# Side-chain replacements in a nanobody against a DUF306 protein

Our target was a DUF306 domain-containing protein from Actinomycetes.

Target sequence: MSTPARTDVVGRWLPEGGPPRAFLELRDNGDLAGHDGCNRFGGQQWSLDGKKVVTSGARVSTLMACPDVDTWLGQATTFVWDDGHLRAVGPDGTDLGVLLTDPD

Starting nanobody, numbered sequentially along the chain: QVQLQESGGGLVQPGGSLRLSCAASGFTFSRKFMYWVRQAPEKGLEWVSTIRRDGSRQYYKDSVKGRFTVSRDNAKNTLYLQMNSLKPEDAAQYYCATQRSDLSGEVYRGQGTQVTVSS

Co-folded model of the target and the binder:
Amino acid sequence: MSTPARTDVVGRWLPEGGPPRAFLELRDNGDLAGHDGCNRFGGQQWSLDGKKVVTSGARVSTLMACPDVDTWLGQATTFVWDDGHLRAVGPDGTDLGVLLTDPD
Amino acid sequence: QVQLQESGGGLVQPGGSLRLSCAASGFTFSRKFMYWVRQAPEKGLEWVSTIRRDGSRQYYKDSVKGRFTVSRDNAKNTLYLQMNSLKPEDAAQYYCATQRSDLSGEVYRGQGTQVTVSS
Repeated sequence: MSTPARTDVVGRWLPEGGPPRAFLELRDNGDLAGHDGCNRFGGQQWSLDGKKVVTSGARVSTLMACPDVDTWLGQATTFVWDDGHLRAVGPDGTDLGVLLTDPD
Repeated sequence: QVQLQESGGGLVQPGGSLRLSCAASGFTFSRKFMYWVRQAPEKGLEWVSTIRRDGSRQYYKDSVKGRFTVSRDNAKNTLYLQMNSLKPEDAAQYYCATQRSDLSGEVYRGQGTQVTVSS
């Protein structure tokens, strides 16, 4: 089972099933940004540690209320490579969901 | 310029069916995830369905699973939503949508097509 290259993870990732505004962007310069379906988030950095996309830095986020939107992507602190997908993991180790690549 | 145009809405009785279409232009349709969303009066925009760019997987809001089917024809740049067993709570303006390529969190969507369910 191979470890991903940095070029495999750089790009835009969409949560499986929605919500439609949600995405994670892992930029080549190491910046992390996204939208959880309700709020934009960013201000963090990312790096690869084996199969793990590890995040660091203070998260900056807008603070809108969206009671009908499942915003699980905004809770993720680690993303684990799994055969061309990323599995989002929360700060307590909870498996939050799957992200799919969205190539240009 | 990205353009999305929905059609196929109308008035139907409870239990009836409608098929919505969404014509796309101004972008590479076959490379984009596509979404159906809807908005009822005095309610926010609600996600209904997602389809992968190659059409291989479809995702649905729980309340429409088994009744709605999303599909796409990438050769015709067209997205579809087959809606069966329609209920009054499905009445809404329906939009197809796709994400912008920037960090805004905004979506492109069309003007929508109205679905009305009444006896």

Every structure and binding outcome here came from prediction, and none was measured.

## CDR2 and CDR1

The first mutant, Y59Q in the nanobody's CDR2, was predicted to bind more weakly than the starting design. The tyrosine had lain against target E16 and G17 and hydrogen-bonded to E16. Glutamine can also hydrogen-bond, but this mutant could not be placed reliably, so we could only suspect that the ring mattered.

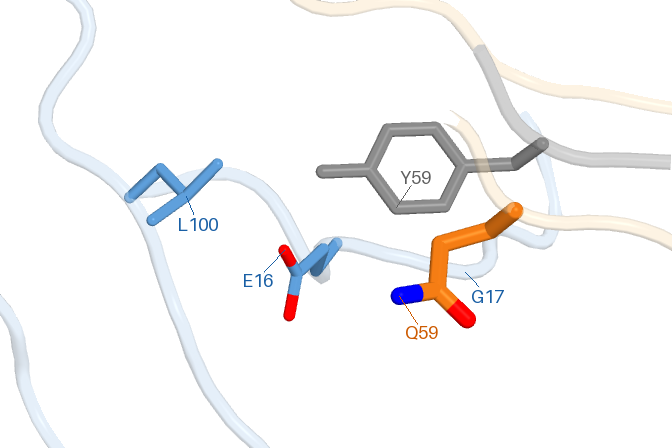
Y59Q beside target E16, G17 and L100, with the old side chain gray, the new one orange and target residues blue. These views use one predicted model apiece and draw its polar contacts as dashes; only those that persist from model to model count as bonds in the text.

With F33K, in CDR1, predicted binding was greatly reduced. The phenylalanine had rested on target L14 and L100, and without it no dependable complex emerged. A charged amine was probably a poor match for those leucines. The starting design remained the incumbent, our best so far.

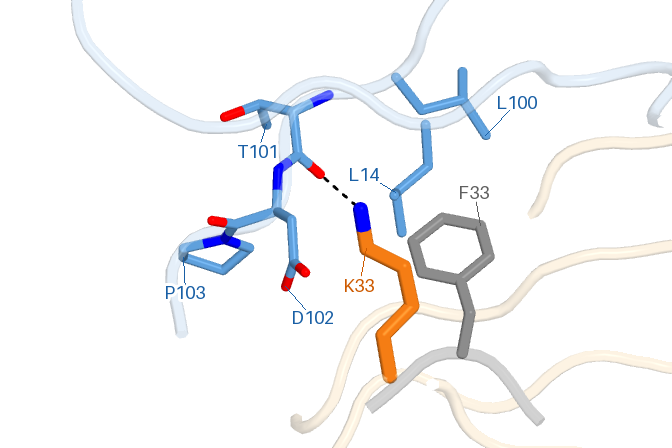
F33K near target L14, L100 and P103.

## CDR3 and the target loop around P20

V107L, in CDR3, was expected to enhance affinity, and this mutant became the incumbent. Valine had contacted target R21, whereas leucine reached both R21 and P20, although nanobody Q99 gave up its packing against P20. The longer hydrophobic side chain seemed to cover this loop better.

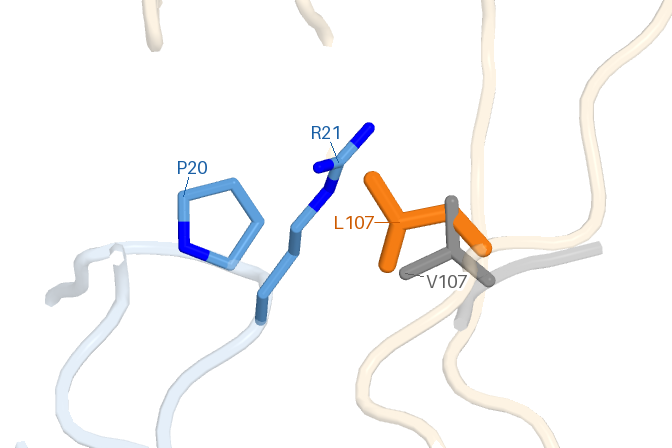
V107L against target P20 and R21.

On that background, Y35F in CDR1 left predicted binding essentially unchanged, and was not kept. Either ring sat on target P20, suggesting that the hydroxyl was dispensable. Elsewhere, gains and losses may have cancelled: nanobody K32 acquired a salt bridge to target D102, while nanobody W47 and T50 lost hydrogen bonds to target G17.

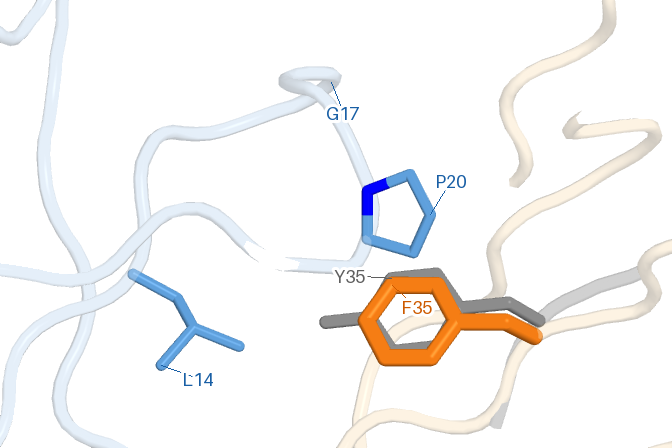
Y35F with target L14, G17 and P20.

Back in CDR3, S104P was predicted to bind about as tightly as the incumbent, which stayed. Serine had only grazed target H35 and R40; proline settled against R12 and F23, with a backbone hydrogen bond to R40. However, nanobody Q99, R100 and D102 lost their hydrogen bonds to target R12, apparently offsetting the gains.

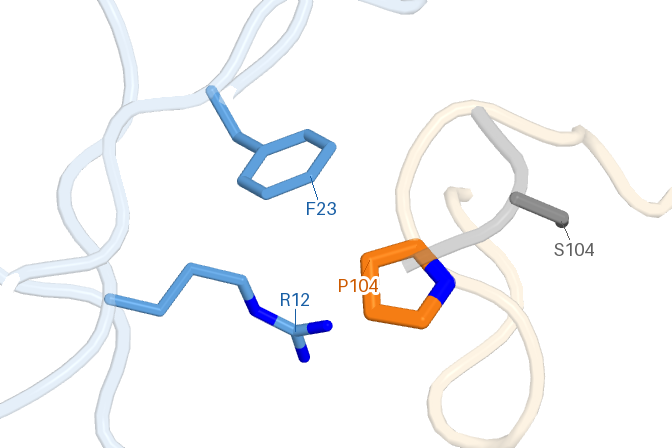
S104P near target R12 and F23, with the old binder laid onto the new pose.

One residue earlier, L103P was expected to reduce affinity sharply. Leucine had packed against target F23 and E25, but proline merely brushed F23 and R40. The backbone hydrogen bond from nanobody D102 to target R12 also disappeared. Proline probably lacked the reach, and may have distorted the loop.

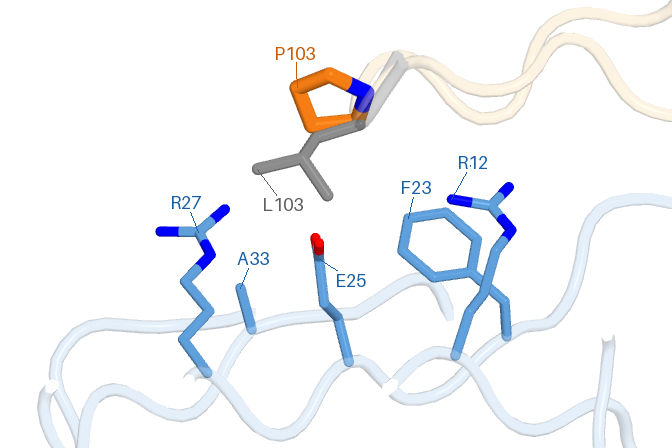
L103P facing target F23, E25 and R27.

## CDR2 beside target E16

The Y59R mutant was predicted to bind much more weakly. Arginine still lay against target E16 and G17, and even formed a salt bridge with E16. But nanobody W47 and T50 lost their hydrogen bonds to the target G17 backbone. Since Y35F had tolerated that same loss, the contacts did not fully explain the drop.

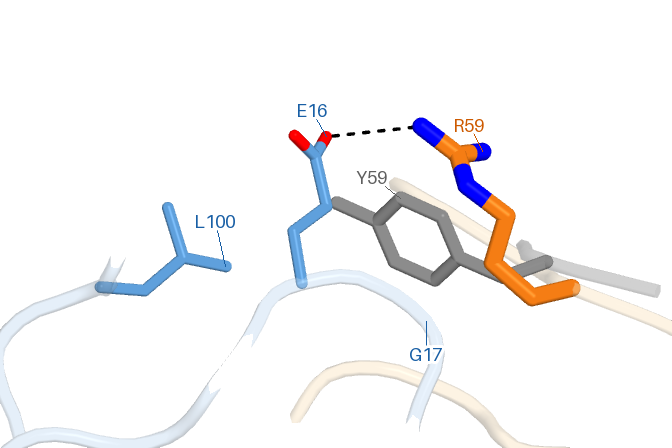
Y59R alongside target E16, G17 and L100.

## CDR3 along target R12 and R21

Next came G105E, and predicted binding was strongly reduced. Glycine had sat just within reach of target R21, F23 and H35. An acid near an arginine might sound attractive, but the mutant gave no trustworthy arrangement. Perhaps the loop needed glycine's small size or backbone freedom.

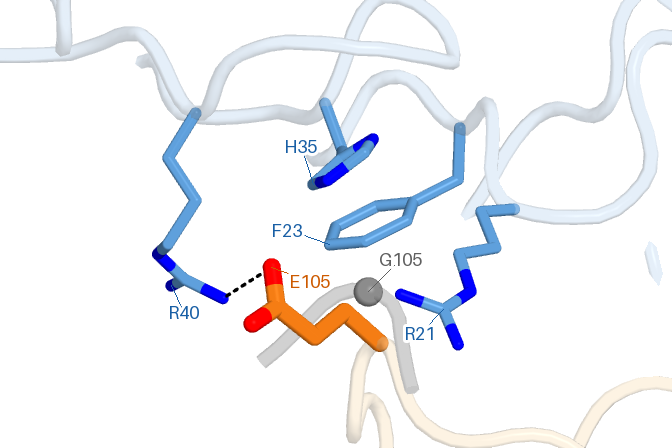
G105E among target R21, F23, H35 and R40.

Q99R was expected to reduce affinity greatly. Glutamine had hydrogen-bonded to target R12 and to the backbone of P20 and A22. The mutant's placement was uncertain, but arginine would plausibly have crowded the site and brought positive charge close to R12.

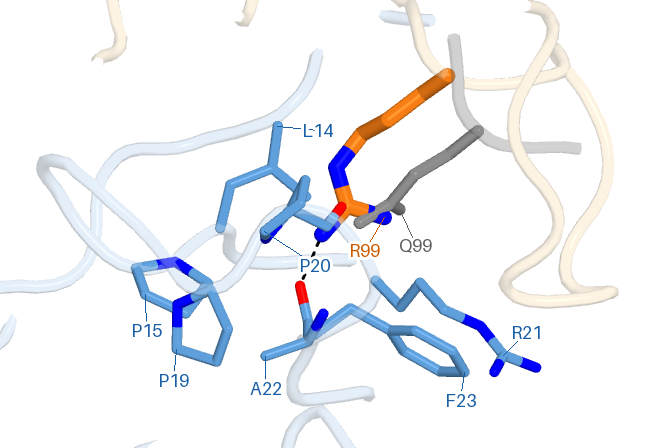
Q99R by target L14 and the stretch from P19 to F23.

For E106Y, predicted binding was also much reduced. The glutamate had made only marginal contact with target R21 in the incumbent, although it had formed a salt bridge there in the starting design. Its charge may have mattered more than that light touch suggested; we had no reliable tyrosine complex to check.

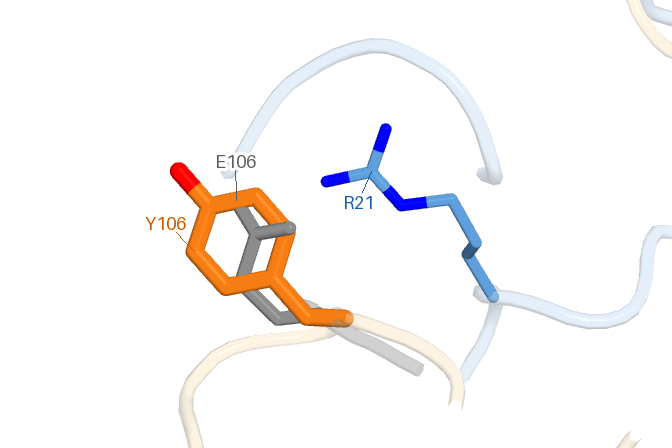
E106Y next to target R21.

Returning to position 99, Q99H was predicted to bind far more weakly. No convincing binding mode emerged. Histidine can both donate and accept hydrogen bonds, but its rigid ring presumably could not link target R12 to the nearby backbone as the flexible amide had.

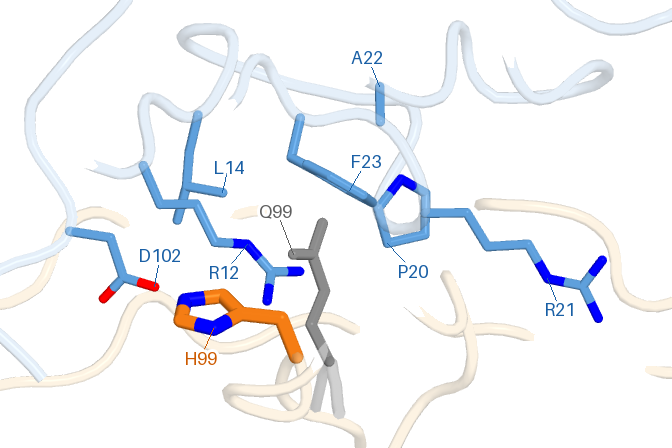
Q99H with target R12, P20, R21 and A22.

The L107R replacement was expected to reduce affinity steeply. Leucine had covered target P20 and R21, and with arginine the nanobody's position became uncertain. A likely cost was exchanging nonpolar packing for a positive charge beside another arginine.

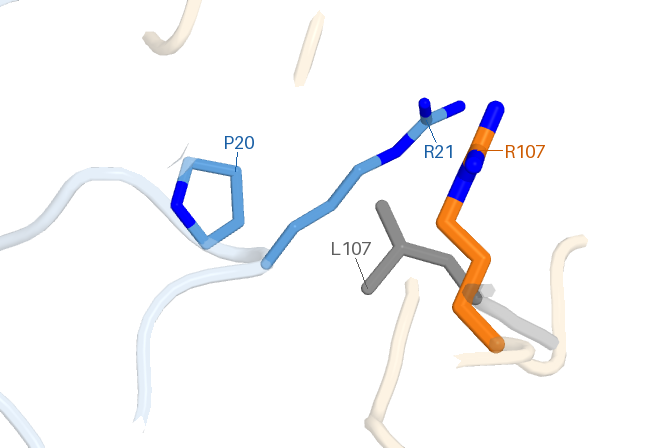
L107R at target P20 and R21, with the mutant laid onto the earlier design's pose.

With the opposite charge, L107D, predicted binding was again greatly reduced. Aspartate might have paired with target R21, yet no credible complex formed. Taken together, the replacements here suggested that hydrophobic contact with P20 and R21 counted for more than charge.

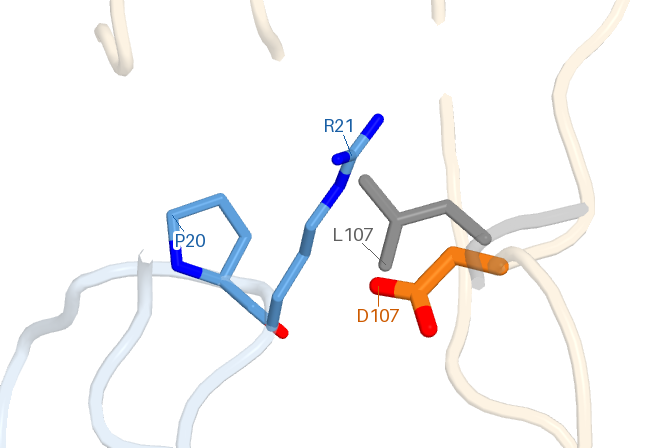
L107D at target P20 and R21, superposed on the earlier design's pose.

The nanobody's D102G mutant was predicted to bind much more weakly. Glycine kept the backbone hydrogen bond to target R12, although nanobody W47 and T50 lost theirs to target G17. The contacts offered little explanation; glycine may simply have made CDR3 too flexible.

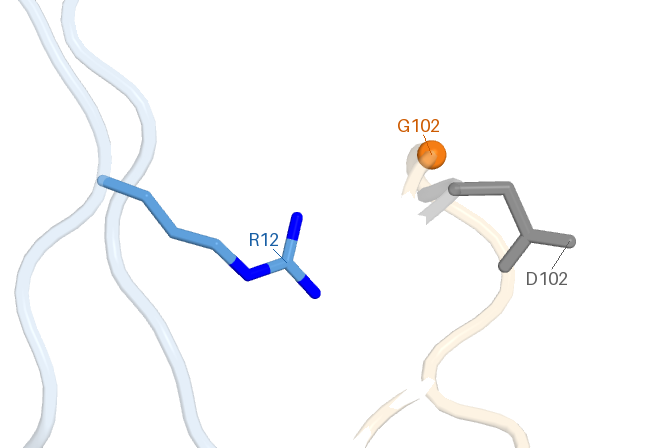
Nanobody D102G beside target R12.

With Q99T, predicted binding was severely reduced, and the incumbent still carried only V107L. The mutant could not be positioned with confidence. Threonine is polar but short and branched, so it probably could not span the gap between target R12 and the P20 and A22 backbone.

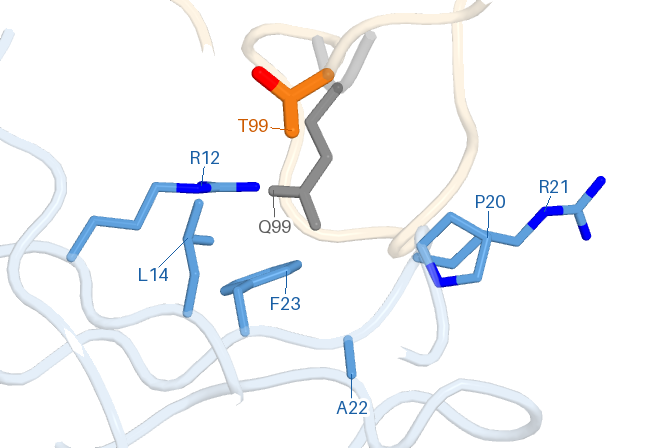
Q99T near target R12, P20 and A22, overlaid on the earlier design's pose.

## Around the target's C-terminal end

R53P, in CDR2, was predicted to bind more tightly, and joined V107L in the new incumbent. Proline gave up arginine's hydrogen bond to the target T101 backbone but stayed against target P103. Meanwhile CDR1 gained packing: R31 and K32 against target D104, and F33 against target P103. The compact ring may have let the target's tail settle closer.

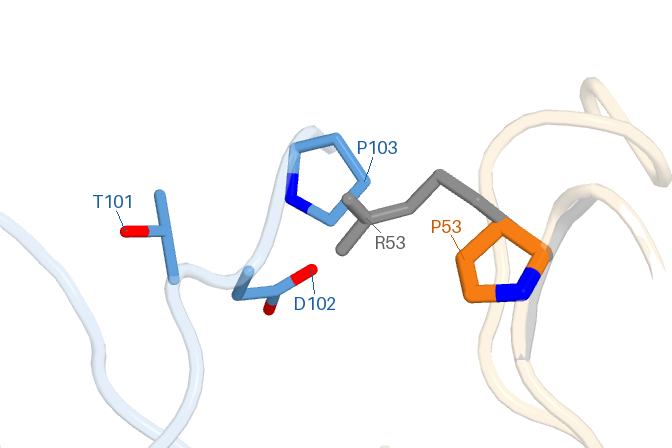
R53P with target T101, D102 and P103.

Made on this incumbent, K32F in CDR1 was expected to reduce affinity substantially. Lysine had lain against target D104 and formed a salt bridge with it. The mutant's binding geometry was unresolved, but losing a positive partner for that acidic terminus was a plausible cause.

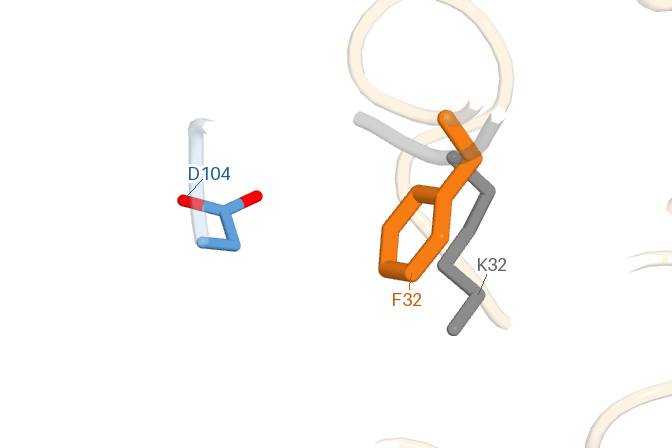
K32F opposite target D104.

Next door, F33L left predicted binding much reduced. Leucine still touched target L14 and L100 but no longer reached P103. Nanobody K32 also lost its salt bridge to target D104, and nanobody T50 shifted from target G17 to E16. Hydrophobicity alone seemed insufficient without the breadth of the aromatic ring.

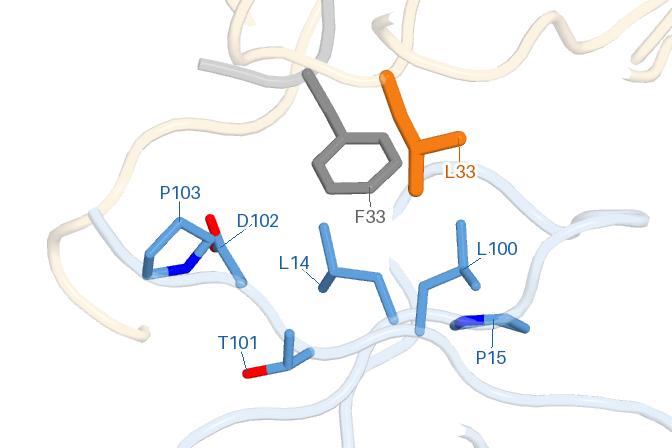
F33L amid target L14, L100 and P103.

## The interface as a whole

The best design carried R53P and V107L, and was predicted to bind far more tightly than the starting nanobody, with a confidently modelled interface.

Final sequence: QVQLQESGGGLVQPGGSLRLSCAASGFTFSRKFMYWVRQAPEKGLEWVSTIRPDGSRQYYKDSVKGRFTVSRDNAKNTLYLQMNSLKPEDAAQYYCATQRSDLSGELYRGQGTQVTVSS

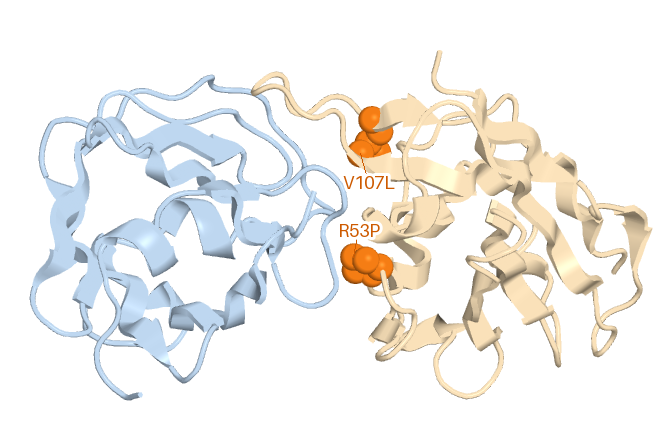
The final complex, with the target pale blue, the nanobody pale orange and the R53P and V107L side chains as orange spheres.

So what did this target want from a binder? In CDR3, the predictions favored glutamine at 99 to link target R12 with the P20 and A22 backbone, leucine at 103 against target F23 and E25, and leucine at 107 over target P20 and R21. They also favored keeping the loop's D102, G105 and E106, the last paired with target R21.

In the other loops, they preferred lysine at 32 for target D104, phenylalanine at 33 across target L14, L100 and P103, a compact proline at 53, and tyrosine at 59 against target E16 and G17. Either aromatic ring tried at 35 served, and nanobody position 104 accepted serine or proline.

The predictions argued against charge at 107, lysine or leucine at 33, proline at 103, and exchanging Q99 or Y59 for the other polar residues tried. Above all, they favored preserving a close fit over trading it for a possible new salt bridge.